# Designing a minibinder for a CheY-like chemotaxis protein

The target is a CheY-like chemotaxis protein from Hymenobacteraceae.

Target sequence: MDPNKKVLLVDDDSVYIFILTRLLRKHSPLMEVVSAKEGTEALAMLKKDAEMGALPQVIITDIEMPGMNGLDFIKELAKLGLVDYRHTKVILNSGKASYSNLNWPAEVPSVAFFPKPLTLETLAGILGYV

Starting binder: SNYISASVRYDGGKVIFKDKNGKEEIVKVKDSEKVRKAFREVLSDDSKKPRVIFKSKDSKAAVIHYKKDGKDYLLPVYSSGKFEVVEV

Structure prediction before any mutation:
Amino acid sequence: MDPNKKVLLVDDDSVYIFILTRLLRKHSPLMEVVSAKEGTEALAMLKKDAEMGALPQVIITDIEMPGMNGLDFIKELAKLGLVDYRHTKVILNSGKASYSNLNWPAEVPSVAFFPKPLTLETLAGILGYV
Amino acid sequence: SNYISASVRYDGGKVIFKDKNGKEEIVKVKDSEKVRKAFREVLSDDSKKPRVIFKSKDSKAAVIHYKKDGKDYLLPVYSSGKFEVVEV
Repeated sequence: MDPNKKVLLVDDDSVYIFILTRLLRKHSPLMEVVSAKEGTEALAMLKKDAEMGALPQVIITDIEMPGMNGLDFIKELAKLGLVDYRHTKVILNSGKASYSNLNWPAEVPSVAFFPKPLTLETLAGILGYV
Repeated sequence: SNYISASVRYDGGKVIFKDKNGKEEIVKVKDSEKVRKAFREVLSDDSKKPRVIFKSKDSKAAVIHYKKDGKDYLLPVYSSGKFEVVEV
């Protein structure tokens, strides 16, 4: 277990953020969990993290959000080159399972999809505990 | 995204609950003895105060919160019949 893992949650649903934070903390009580309500806020946070050498190891983003949606967020993240995909997993987490069939640009090789809600078991897999 | 706060029932593969306006909502799940047993536990007495706190936009999943022995639990349940019980 990596007690210093940092996770960014991008989702406009504050109840869902609360659920995910509690589940993440069951795996690792010391885990740093930060959140953004949509893609523009998430990008601003990641730009600062990149400058400080504090990029998250996992980004979990919703797709349908007001402002910058998760698809545009992922495309912009790739365009700006902010994250090292060898060290940062990018996860799409949607309440619509139909999004599982998206095709992604080659520059985003670690994007995976899971339907909402994430379970404790799925989060263990995402965090690399299994 | 909106909170759904209502009484919870389970009937033959249907998780039935009410939104804040009293409108019934249904999440259909594959019925099984394991799912029936999970809901019998959650619905066994009123002190558990079961409540749907999250429903997926496609209505294929829900998360129920309940209390037991002074502790809080989540029951995520899916249309496939998969579920999990987690103390939070």

Every structure and outcome here is a computed prediction rather than a measurement, and real binding may differ.

## 1. S56Q and A61T

Can you tell me whether swapping in S56Q and A61T improves or worsens binding? It worsens predicted binding sharply.

In the starting binder, loop residue Ser56 rests against the target's Gly95, while Ala61 on strand 5 grazes the target's Lys116 and Pro117. With both enlarged, the binder cannot be placed reliably. Crowding is a plausible cause, though either swap could be responsible. We keep the starting design.

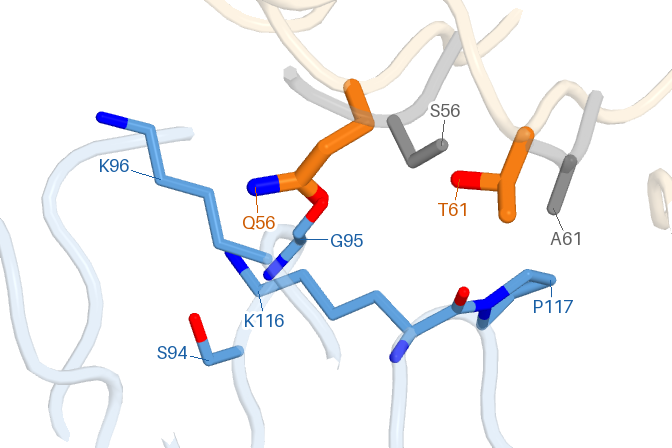
S56Q and A61T, overlaid on the earlier pose near target Gly95, Lys116 and Pro117, with old side chains gray, new ones orange and target residues blue. Dashes in these pictures mark polar contacts in a single prediction; a bond that most other predictions lack is treated as absent in the text.

## 2. K18E

Does K18E strengthen the binder's hold? No, predicted binding gets weaker.

This swap reverses a charge on strand 2, but neither lysine nor glutamate keeps in contact with the target. The contacts leave the loss unexplained, and the binder retains Lys18.

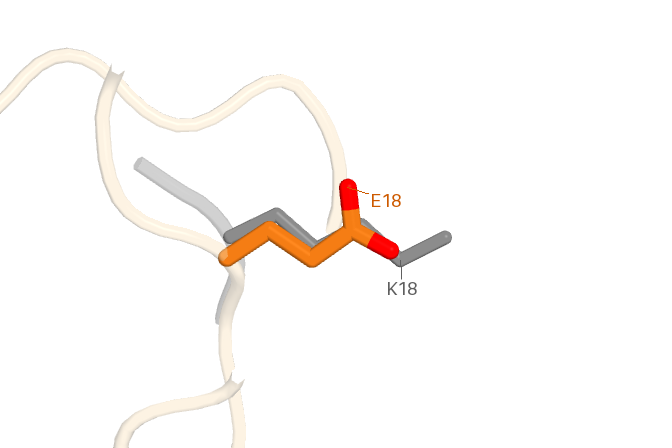
K18E, with no target residue near enough to draw.

## 3. S1H and E87Q

Would you expect S1H with E87Q to loosen the hold? No, the modelled hold is about the same.

The binder's first residue has no lasting target partner in either form. Position 87, on strand 7, hydrogen-bonds to the target's Lys26 through its backbone, which glutamine can do as well as glutamate. A salt bridge from binder Lys82 to target Glu121 disappears without evident cost. Neither swap is kept.

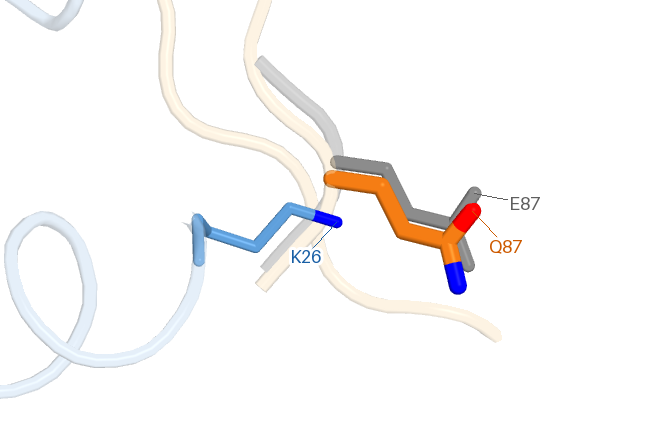
E87Q beside the target's Lys26.

## 4. V63I

What would you expect V63I to do to binding, if anything? It is predicted to weaken it greatly.

The binder's Val63, on strand 5, sits against the target's Pro117. Isoleucine adds just one carbon, yet no dependable bound arrangement emerges. That suggests a snug space with little room to grow, so valine stays.

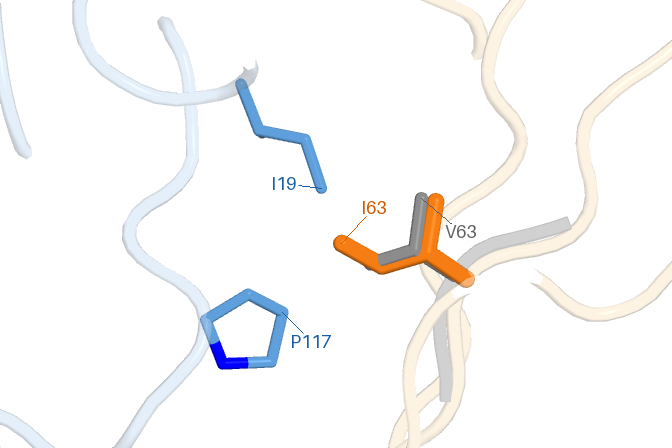
V63I, overlaid on the earlier pose, with target Ile19 and Pro117.

## 5. F54W and H65L

Is the design with F54W and H65L predicted to improve on the best design so far? Yes, it is an improvement.

On strand 4, the binder's Phe54 lies against target Tyr16, Lys116 and Pro117. Tryptophan keeps those partners and reaches Val15 and Ile19 on the target's helix. It also hydrogen-bonds to target Asp13, using a ring NH that phenylalanine lacks. Elsewhere, binder Asp58 loses its backbone hydrogen bond with target Gly95.

Position 65, on strand 5, has no consistent target contact before or after. Tryptophan is therefore the likelier contributor, but this pair cannot settle the credit. Both swaps go forward.

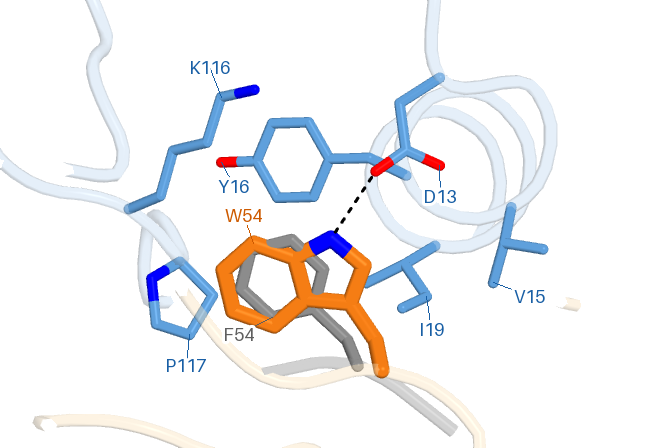
F54W among target Asp13, Val15, Tyr16, Ile19, Lys116 and Pro117.

## 6. Y78F

Can you tell me whether Y78F improves or worsens binding to the target? It improves it, according to the prediction.

The binder's Tyr78, on strand 6, contacts target Pro117 and Thr119 and hydrogen-bonds to that proline's backbone. Phenylalanine gives up the bond but keeps the packing. Meanwhile, binder Asp58 regains its bond with target Gly95, and binder Ala61 eases away from Pro117.

Burying a hydroxyl means stripping away its water, and perhaps this hydrogen bond does not repay that cost. We carry Phe78 forward.

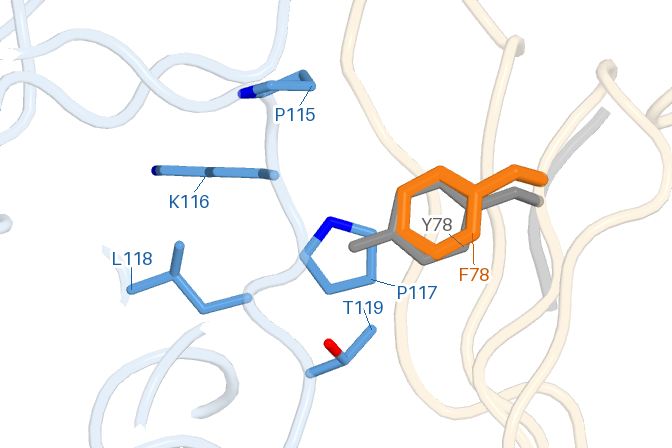
Y78F beside the target stretch from Pro115 to Thr119.

## 7. K34E

Does K34E strengthen the grip on the target? No, computed binding stays roughly where it was.

Position 34 is on the binder's first helix, and neither side chain engages the target steadily. A neutral result fits that picture, and we leave Lys34 in place.

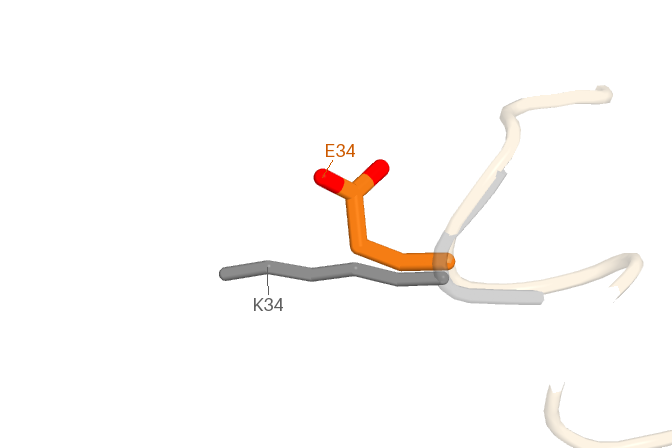
K34E, with no target residue within drawing range.

## 8. N2G

Would N2G loosen the binder's hold? No, the predicted hold is essentially unchanged.

The binder's loop residue Asn2 only brushes the target's Val15. Glycine loses that touch, which apparently contributes little. The swap is not adopted.

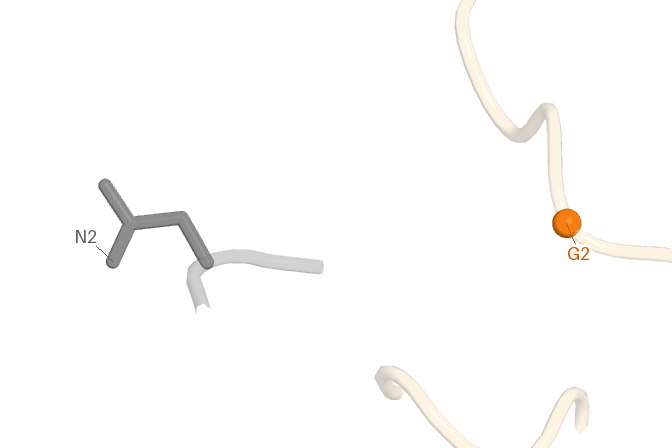
N2G, with the old binder overlaid on the new pose and no target residue close enough to show.

## 9. E84V and V86F

What do you expect from E84V together with V86F? The prediction is much weaker binding.

Both sit on strand 7. The binder's Glu84 lies against target Thr119 and Leu120 and hydrogen-bonds to the backbone of Leu120 and Glu121. Binder Val86 nestles against target Leu23 and Leu120.

After the swaps, the binder has no convincing placement. A valine side chain cannot accept those hydrogen bonds, and phenylalanine may be too bulky beside the leucines. Either could explain the loss, and both are dropped.

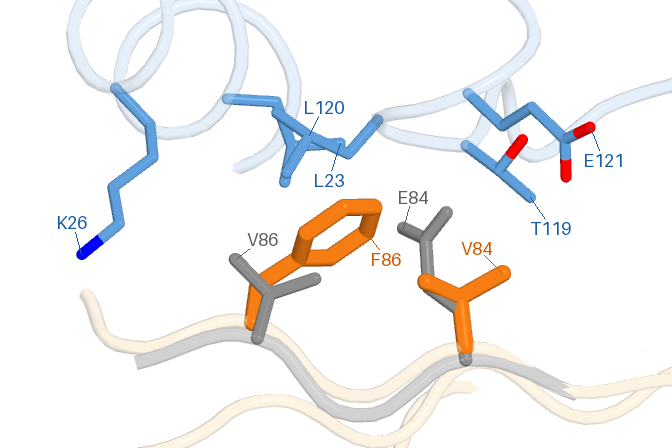
E84V and V86F, overlaid on the earlier pose, with target Leu23, Lys26, Thr119, Leu120 and Glu121.

## 10. A61W and F78L

Is the A61W and F78L design predicted to beat the best design so far? No, it is a large step backward.

The binder's Ala61 skims target Lys116 and Pro117, while its Phe78 covers Pro117 and Thr119. The new complex is too uncertain for us to read its contacts. Tryptophan may not fit, or leucine may replace the flat ring poorly. As in design 1, enlarging position 61 accompanies a steep loss, but a second swap clouds the cause. We keep neither.

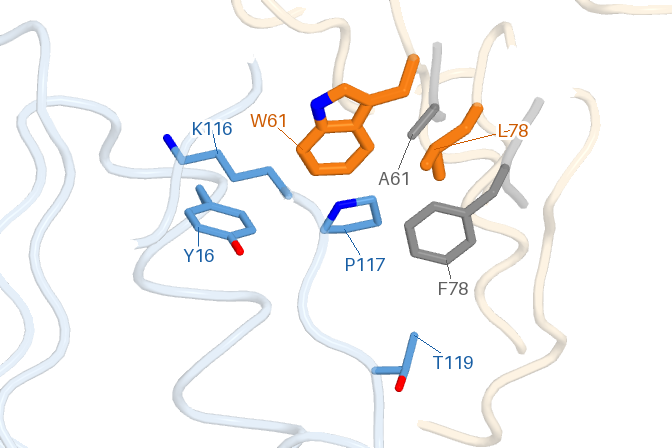
A61W and F78L with target Tyr16, Lys116, Pro117 and Thr119.

## 11. D58E

Can you tell whether D58E helps or harms binding? It harms predicted binding.

The binder's loop residue Asp58 touches target Lys96 and hydrogen-bonds to the backbones of Gly95 and Ala97. Glutamate keeps only the Lys96 contact. Although binder Ala61 settles onto target Pro117, other contacts go: binder Trp54 with target Val15, binder Lys57 with Lys96, and binder Glu84's bond to target Glu121.

The charge is the same, so the extra length may be nudging the wider interface out of place. Asp58 stays.

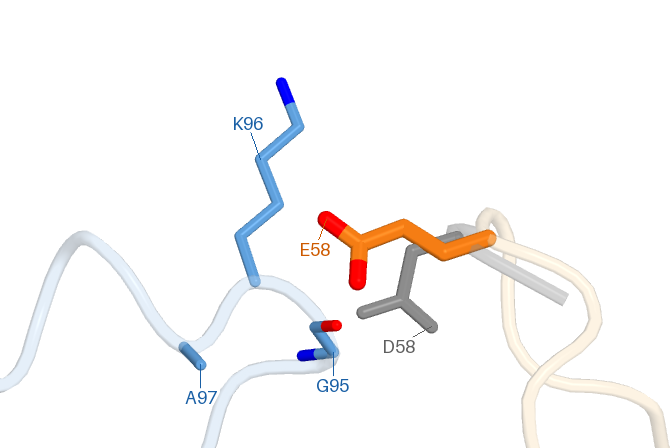
D58E beside target Gly95, Lys96 and Ala97.

## 12. L74I and V86D

Do L74I and V86D strengthen the hold? No, modelled binding weakens.

On strand 6, binder Leu74 grazes target Ile19 and Leu23, and isoleucine meets Leu23 more fully. Binder Asp86 keeps valine's contacts with target Leu23 and Leu120 and adds a hydrogen bond to the latter's backbone. The binder also gains contacts with target Glu64 and Thr119, but its Glu84 stops packing against Leu120 and its Glu87 loses the bond to target Lys26.

Placing a charge against two leucines may cost more than the new contacts return, though neither swap is tested alone. Both are set aside.

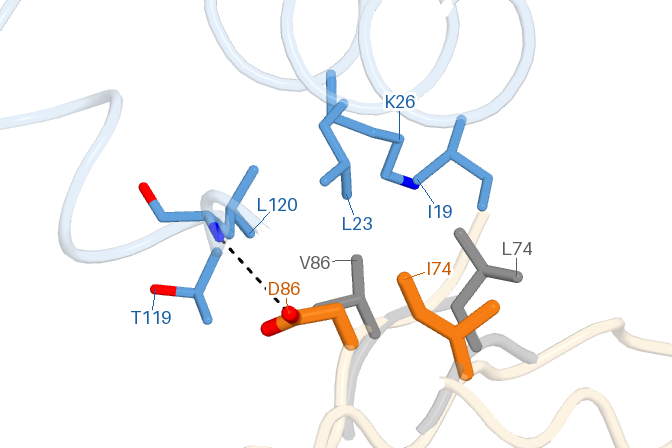
L74I and V86D with target Ile19, Leu23, Lys26, Thr119 and Leu120.

## 13. P76T

Would you expect P76T to loosen the grip? No, it is predicted to tighten it.

The binder's Pro76, on strand 6, lightly touches target Pro117, and threonine brushes Thr119 as well. Binder Ala61 closes onto Pro117. In exchange, binder Lys57 leaves target Lys96, and binder Asp58 loses its bonds to target Gly95 and Ala97.

These contacts hardly explain a gain. Threonine generally suits a strand better than proline, which lacks a backbone NH, so the benefit may lie in the binder's own sheet. Thr76 goes forward.

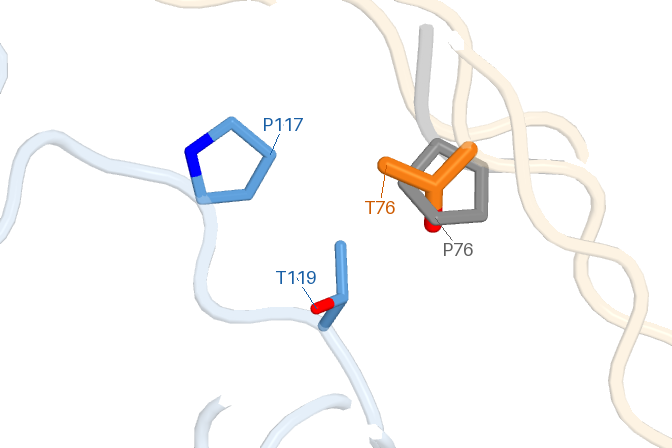
P76T near target Pro117 and Thr119.

## 14. V63A

What, if anything, should V63A do to binding strength? It is expected to weaken it.

The binder's Val63 now presses against both Ile19 and Pro117 of the target. Alanine scarcely reaches Ile19. Binder Thr76 gains packing against Pro117, but binder Leu74 loses it against target Leu23.

Taken with design 4, this suggests a narrow size preference: isoleucine overfills the space and alanine underfills it. We retain valine.

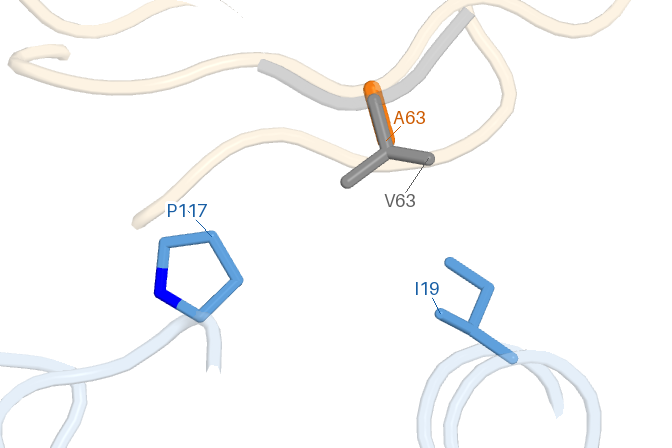
V63A with target Ile19 and Pro117.

## 15. K34E

With Thr76 now in the binder, is K34E predicted to improve on the best design so far? No, the two are roughly equal.

As in design 7, this helix position forms no persistent target contact with either charge. The swap is again left out.

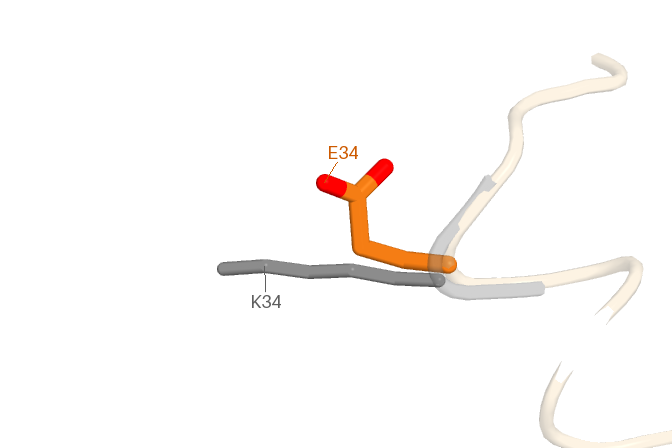
K34E, with no target residue close enough to appear.

## 16. E84D

Does E84D improve or worsen binding? It worsens it in the prediction.

Aspartate keeps the charge of the binder's Glu84 but is one carbon shorter. It still touches target Thr119, yet loses the packing against Leu120 and the hydrogen bonds to the backbone of Leu120 and Glu121. Reach appears to matter here, so Glu84 stays.

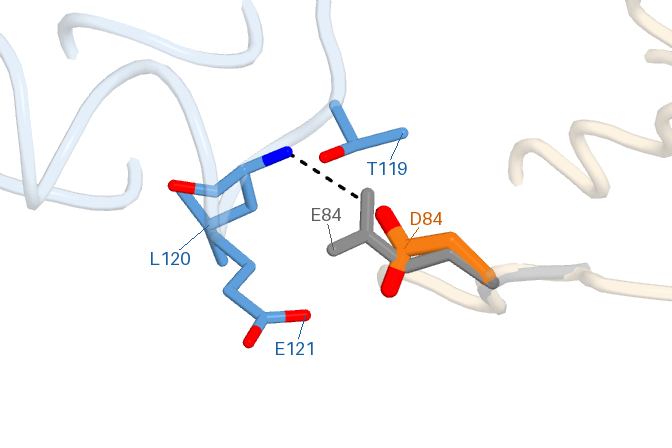
E84D beside target Thr119, Leu120 and Glu121.

## What this target wants from a binder

The best design overall is design 13, carrying F54W, H65L, P76T and Y78F. It is predicted to bind far better than the start, and its interface is modelled with confidence.

Final binder: SNYISASVRYDGGKVIFKDKNGKEEIVKVKDSEKVRKAFREVLSDDSKKPRVIWKSKDSKAAVILYKKDGKDYLLTVFSSGKFEVVEV

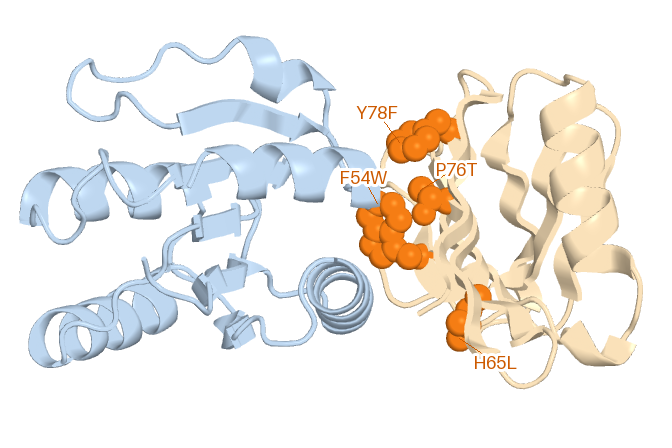
The whole final complex, with the target pale blue, the binder pale orange and side chains that differ from the start as orange spheres.

The predictions favor closely fitted nonpolar side chains around the target's Ile19 and Pro117. On the binder, that means valine at 63, phenylalanine over tyrosine at 78, and probably a small residue at 61. Tryptophan at 54, introduced together with Leu65, spans this patch and adds a hydrogen bond to target Asp13. Nearby, threonine is preferred to proline at binder position 76.

Farther along, the favored binder has glutamate at 84, long enough to reach the backbone of target Leu120 and Glu121. Its nonpolar Leu74 and Val86 cover target Leu23, and the backbone of its last two residues bonds to target Lys26 and Arg22. In the binder's loop, Lys57 forms a salt bridge with target Glu64, and aspartate is preferred to glutamate at 58, although its hydrogen bonds appear dispensable.

The predictions argue against resizing Val63 or shortening Glu84. Less certainly, since those swaps come in pairs, they discourage bulk at 61 and a large ring or negative charge at 86. Overall they seem to reward fit more than added hydrogen bonds, since a design can gain such bonds and fare worse, or lose them and fare better.